# Shaping a minibinder against a DUF2358 protein

The target is a DUF2358 domain-containing protein from cyanobacteria (Cyanophyceae). Its binding site is largely helical and rich in aromatic and aliphatic side chains, with strands and loops also contributing.

Target sequence: MAAQFSRSQVIEILRQDLPTLFEREISYDIYTPEITFTDPLSTFRGKCSYRLIFWALRFHGRLFFTQIAFEVHDILEERDRTLRVNWTVRGTLRLPWRPKLLFNGDSQYHLNADGLIEAHRDTWDRPPIEILKQFFSTSPAPASPPKPASLNGEN

Starting 88-residue minibinder: DDDDDDEKEEAVIKLLAEMAFFRVILQLLIKELEDDDDDDDDEEAFEEIFEAIKKAASKFGLSDRFVFKNFAYYYGFFLKIKEEEKEE

The two are predicted to dock like this:
């Protein structure tokens, strides 16, 4: 059976979709109908739920933030049909003292034999309580160094 | 003095109440999307969801006006998803 999407096609679609995650719809054709999504707070199943989650993300972004961005650093191929995206969320909350939100995370995407994403798991670089503490500050906490995706040191 | 800290805390708590309310809406609508019931009682599902949301909003101290306004946005998109699901 031929894959519906090549691995590089999925990577390119993710590179186009994710930087505008808070502004525009992503491309749902690369996901299975039974996609599962997990982050530190919740787990959901189904492409309809997945669409609602990302719509809600855009709606909450407009409602609670004066600016918010999803910054993609790299997309790595891993074993077992897995893609890992390393990212940062950066924003300014709609509160009088304009606190800055800043945290890193990664998204793991697991693809099936047809090349479609069947699972999406987010991990954050800090627990939710530490993100909540940022709401009270007038300056962001210092960011952890990003995980080395490949390398360092080569130039 | 301490009044500034209390004002910040009150503002953060209000924001968190609004965020929690939207999470309840999201969870209720996702539950309906995961329900494989094939009947035509979308209006009955609407009434059940709306009553659950009013109950949750009361617990968070949110006004009926806030509830009606923001539920309409969520429910409008939910109906769009349900319509597109029937086309699969």
């Amino acid at each position: 059976m031929a894959a519906q999407f090549s691995r590089s096609q999925v990577i390119e679609i993710l590179r186009q979709d994710l930087p505008t995650l808070f502004e525009r719809e992503i491309s749902y054709d690369i996901y299975t109908p039974e996609i599962t999504f997990t982050d530190p707070l919740s787990t959901f199943r189904g492409k309809c739920s997945y669409r609602l989650i990302f719509w809600a993300l855009r709606f909450h972004g407009r409602l609670f933030f004066t600016q918010i961005a999803f910054e993609v650093h790299d997309i790595l191929e891993e074993r077992d049909r897995t893609l890992r995206v390393n990212w940062t969320v950066r924003g300014t909350l709609r509160l009088p003292w304009r606190p800055k939100l800043l945290f890193n995370g990664d998204s793991q995407y697991h693809l099936n034999a047809d090349g479609l994403i069947e699972a999406h798991r987010d991990t954050w670089d800090r627990p939710p309580i530490e993100i909540l503490k940022q709401f009270f500050s007038t300056s962001p906490a210092p960011a952890s160094p990003p995980k080395p995706a490949s390398l360092n040191g080569e130039n | 003095d301490d009044d500034d800290d209390d004002e910040k805390e009150e503002a953060v708590i209000k924001l968190l109440a609004e965020m929690a309310f939207f999470r309840v809406i999201l969870q209720l609508l996702i539950k309906e999307l995961e329900d494989d019931d094939d009947d035509d009682d979308d209006e009955e599902a609407f009434e059940e969801i709306f009553e659950a949301i009013k109950k949750a909003a009361s617990k968070f101290g949110l006004s009926d006006r806030f509830v009606f306004k923001n539920f309409a946005y969520y429910y409008g998109f939910f109906l769009k998803i349900k319509e597109e699901e029937k086309e699969e």

All structures and binding outcomes here come from computation, not measurement. Each step makes replacements in the binder's parent sequence, meaning the best design so far.

## The contact faces of binder helices 1 and 3

L15M alters a helix 1 leucine resting against target F64, L95 and F135. Is the variant predicted to bind less well than the parent sequence?

No, it binds better in the model, and L15M is kept. Methionine meets the same residues, so its flexible chain may simply fit them more comfortably.

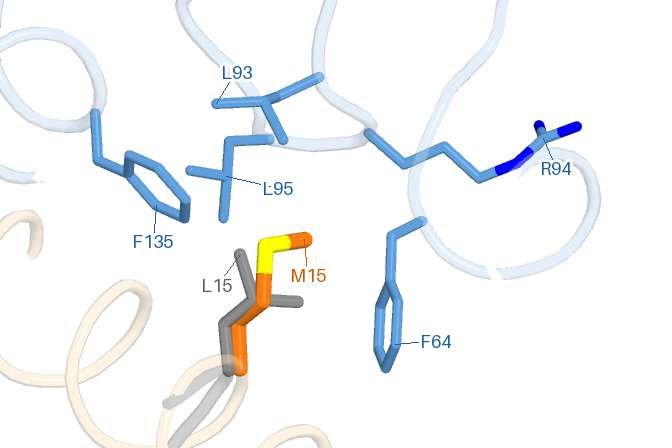
L15M beside target F64, L95 and F135, with the old side chain gray, the new one orange and target residues blue. Only one of the repeated predictions is pictured each time, with dashes for its possible hydrogen bonds; a bond that most other predictions lack is treated as absent in the text.

E18N, I81Y and E85D come together. On helix 1, E18 touches target F64; on helix 3, I81 meets target C48, R51 and L52, and E85 meets C48. Is it true that predicted binding stays about equal?

False; it is far worse, and the parent sequence stays. No reliable pose emerges. Tyrosine may crowd position 81, but the three effects cannot be separated.

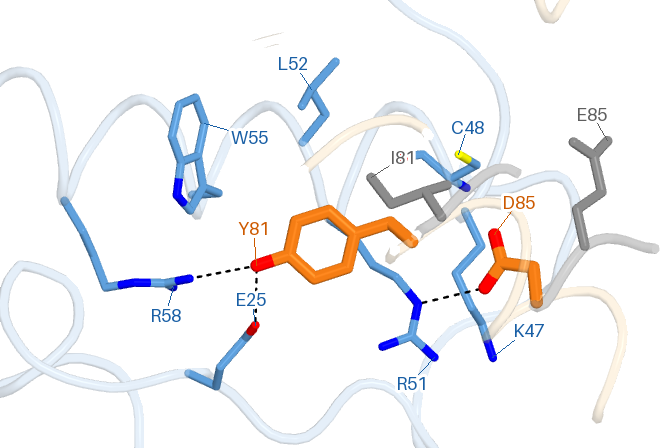
I81Y and E85D near target C48, R51 and L52.

Y73E replaces a helix 3 tyrosine lying against target W55 and F59. What is the likely effect?

A gain in predicted binding, so Y73E carries forward. Glutamate keeps both contacts, suggesting that a ring is unnecessary here. Binder R23 also gains a hydrogen bond to target S42, which may help.

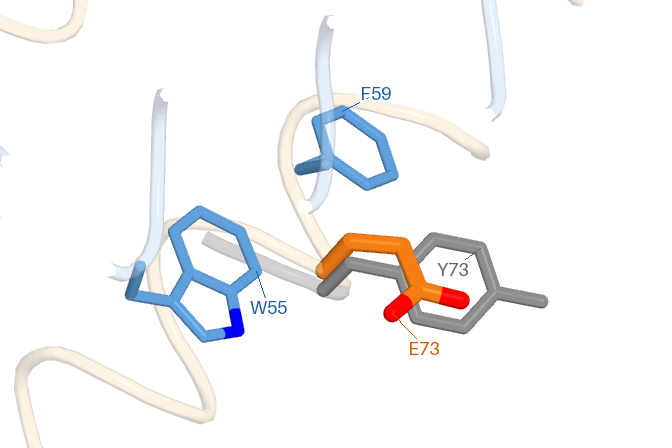
Y73E beside target W55 and F59.

Binder M15 nestles among target F64, R94, L95 and F135, while binder F77 covers target L52 and W55. Do M15E and F77Y together hurt predicted binding?

Yes, badly, and both are dropped. Y77 keeps its contacts and hydrogen-bonds to target E25, but E15 loses target R94 and F135. Placing a charge in a greasy patch is a plausible cause, though neither replacement is tried alone.

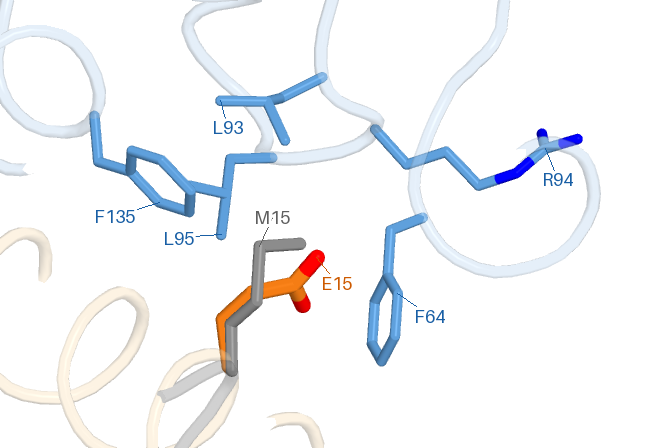
M15E with target F64, R94, L95 and F135.

Binder L29 grazes target L52, while binder Y74 lies against target W55, A56 and F59 and hydrogen-bonds to H60. With L29M and Y74G, is the binder expected to hold on as well as before?

No, its predicted hold is far weaker, and the pair is discarded. The variant cannot be placed reliably. Glycine removes both ring and hydroxyl, probably the larger disturbance.

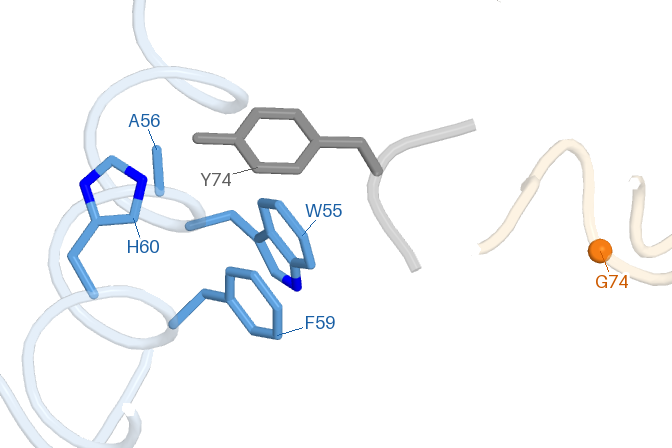
Y74G laid onto the earlier design's pose, with target W55, A56, F59 and H60.

## Along helix 1 and its neighbors

V12G removes a valine that contacts target W97, F135 and F136. How does the variant fare?

It is predicted to fare worse and is set aside. Glycine only brushes target W97 and F136, and binder L16 shifts from target L132 to F136. The aromatic patch is probably left underfilled.

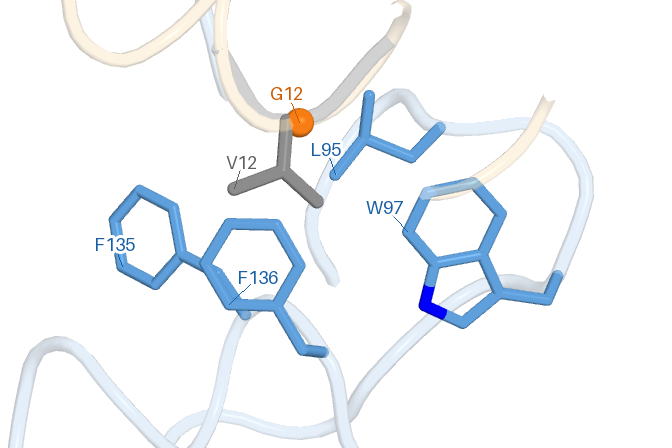
V12G near target W97, F135 and F136.

Binder I30 touches target F44, S49 and I53; binder F77 touches target L52 and W55; and E51, on binder helix 2, has no lasting contact. Is the I30S, E51K and F77A variant predicted to bind less well?

No, modelled binding improves, and all three join the parent sequence. S30 retains target F44 and makes a backbone hydrogen bond with S49. A77 retains only target W55, and K51 still lacks a steady partner. Binder L26 trades target A56 for F44, while binder E88 gains a salt bridge to target R51. Smaller side chains may let the helices settle differently, but no single replacement can take credit.

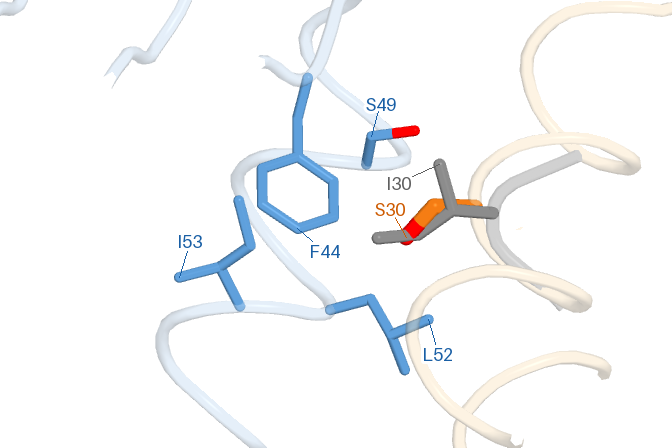
I30S with target F44, S49 and I53.

V12A, S30M and N70D alter the valine at target W97, F135 and F136, the serine at target F44 and S49, and a helix 3 asparagine skimming target F59 and L63. True or false: predicted binding is about equal?

False; it falls sharply, and none is kept. A12 retains its partners, M30 reaches target I53, and D70 rests on target F59. Nearby contacts rearrange, with binder Y74 losing target A56, but they reveal no clear cause.

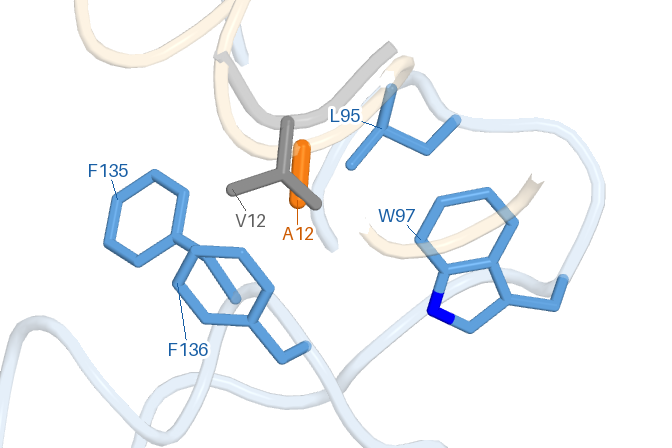
V12A near target W97, F135 and F136.

S30V alone replaces the serine beside target F44 and S49. What effect is likely?

No real change in predicted binding, so serine stays. Valine touches both residues without the hydrogen bond, and binder L26 loses target F44. That bond appears dispensable.

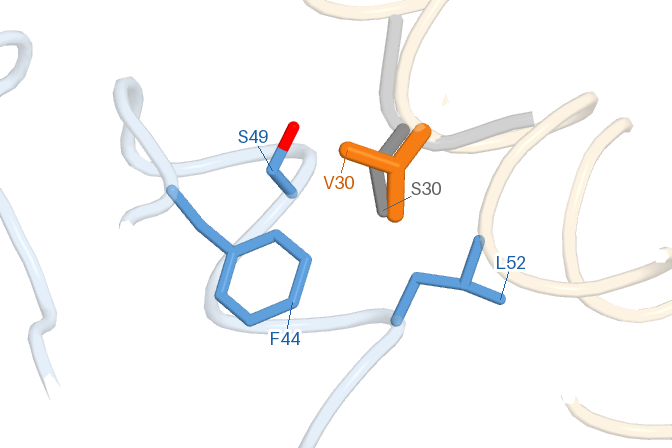
S30V beside target F44, S49 and L52.

Binder E9 grazes target F136, L26 meets target F44, L52 and I53, and I81 meets target C48, R51 and L52. Does shortening all three, through E9D, L26V and I81V, hurt?

Yes, predicted binding suffers greatly, and the parent sequence stands. D9 still grazes target F136, but V26 keeps only target F44, and V81 only target R51. Lost hydrophobic packing is a likely cause, perhaps compounded by repulsion as binder E84 nears target E25.

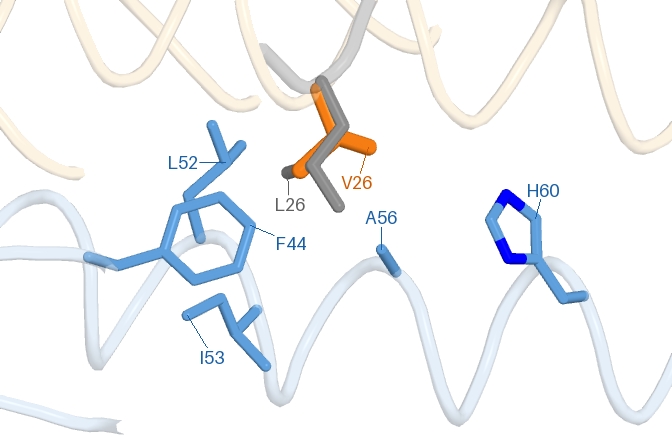
L26V with target F44, L52 and I53.

Binder F22 lies against target F59, H60, L63 and F64, while Q27 scarcely reaches target S42. After F22N and Q27E, does the modelled binder hold on as well?

Yes, it is predicted to hold even better, and both are adopted. N22 keeps only target H60, but E27 hydrogen-bonds to target S42 and rests on F44. Binder R23 also gains target F44, and L26 regains target A56. These gains may outweigh the lost ring, though the replacements are not tested separately.

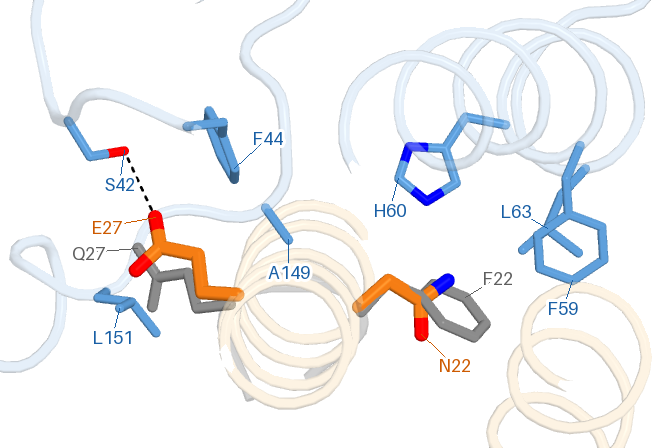
F22N and Q27E with target S42, F44, F59 and H60.

## Toward the two ends of the interface

Binder V12 contacts target W97, F135 and F136, L16 contacts target L132 and F135, and F66 on helix 3 has no regular partner. How does a variant with V12G, L16I and F66Y fare?

About equally in the prediction, so the parent sequence remains. G12 and Y66 make only glancing contacts, while I16 adds target F136. Isoleucine may offset the missing valine, whose removal alone was costly in an earlier parent sequence.

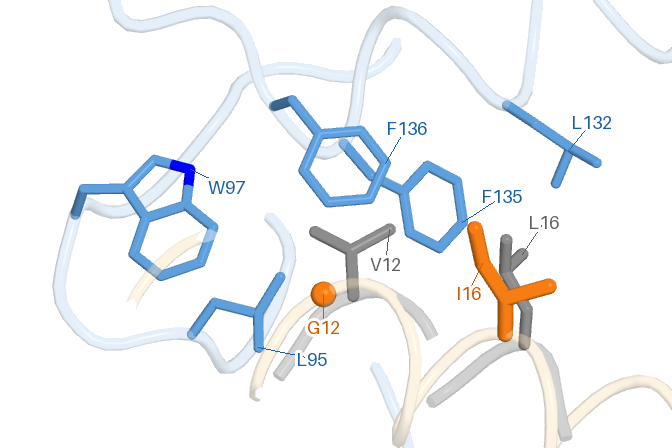
V12G and L16I with target W97, L132, F135 and F136.

S30I restores the original residue where serine meets target F44 and S49. Is the variant predicted to bind less well?

No, about as well, and serine is retained. Isoleucine adds target I53, but binder R23 loses its salt bridge to target D39, and both R23 and L26 leave target F44. Gains and losses may cancel.

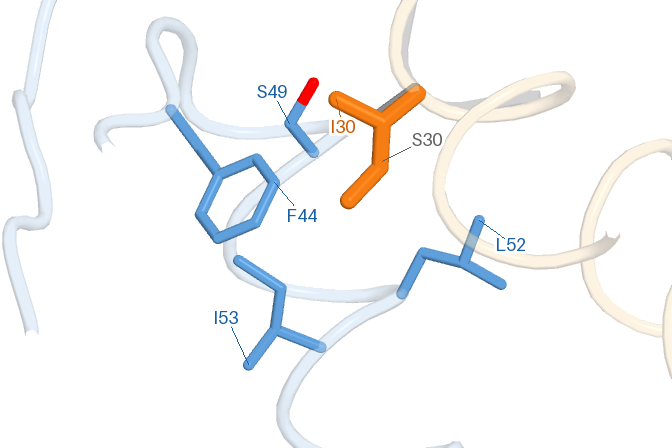
S30I beside target F44, S49 and I53.

Binder Y74 engages target W55, A56, F59 and H60, and I81 engages target C48, R51 and L52. Is it true that Y74Q with I81R leaves predicted binding about equal?

False; it is much worse, and neither is kept. Q74 touches only target W55. R81 forms a salt bridge with target E25, but leaves target C48 and L52 and approaches the like-charged R58. The bridge probably cannot repay the lost packing and hydrogen bond.

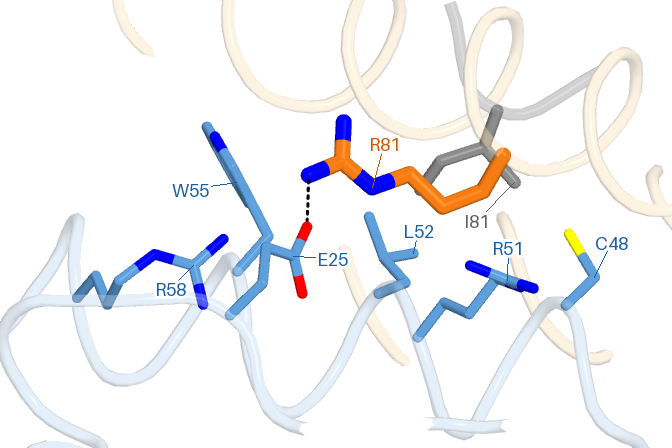
I81R with target E25, C48, R51, L52 and R58.

A11K lengthens a helix 1 residue touching target W97. What is the likely effect?

Essentially no change in predicted binding, so alanine stays. Lysine keeps target W97 and adds P96, perhaps leaving its charged tip in water.

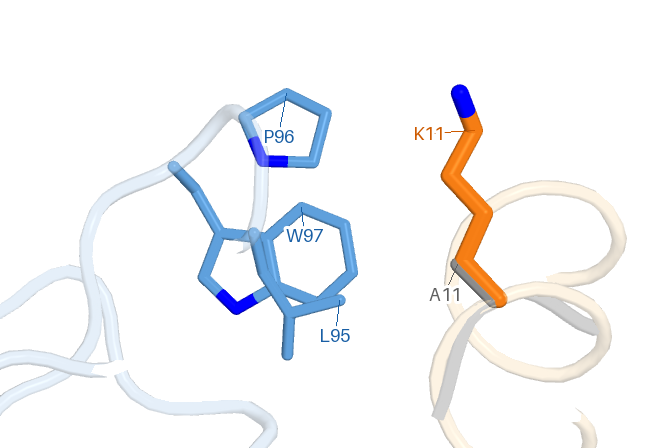
A11K near target L95, P96 and W97.

## The whole interface

The best design carries L15M, F22N, Q27E, I30S, E51K, Y73E and F77A. It is predicted to bind far better than the start, with a confidently modelled interface.

Final sequence: DDDDDDEKEEAVIKMLAEMAFNRVILELLSKELEDDDDDDDDEEAFEEIFKAIKKAASKFGLSDRFVFKNFAEYYGAFLKIKEEEKEE

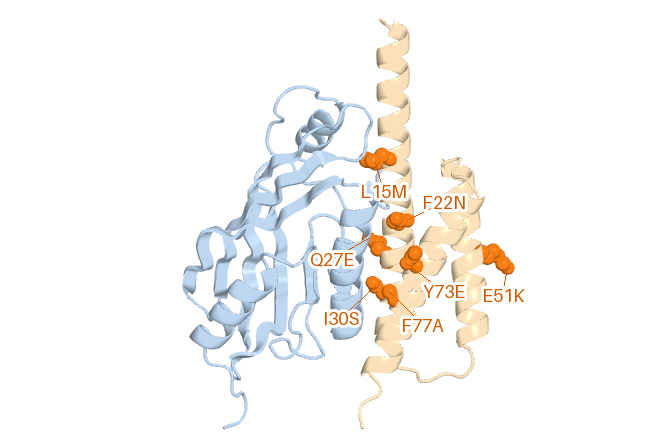
The final complex, with the target pale blue, the binder pale orange and side chains that differ from the start as orange spheres.

On binder helix 1, the predictions favor hydrophobic side chains at 12, 15, 16 and 19 against the target patch around F64, W97 and F135, with methionine preferred to leucine at 15. Binder L26 spans target F44, L52, I53 and A56, while R23 and E27 supply polar bonds around target D39 and S42. On helix 3, they favor keeping tyrosine at 74 for packing and its bond to target H60, isoleucine at 81, and acidic residues at 84 and 85 beside target R51.

Aromatic target residues do not always need aromatic partners: the best design has asparagine at binder position 22, glutamate at 73 and alanine at 77. Position 30 accepts serine, valine or isoleucine. The predictions disfavor uncompensated glycine at 12 and, on the evidence of combined replacements only, a negative charge at 15, a shorter residue at 26, loss of the ring at 74, and tyrosine, valine or arginine at 81.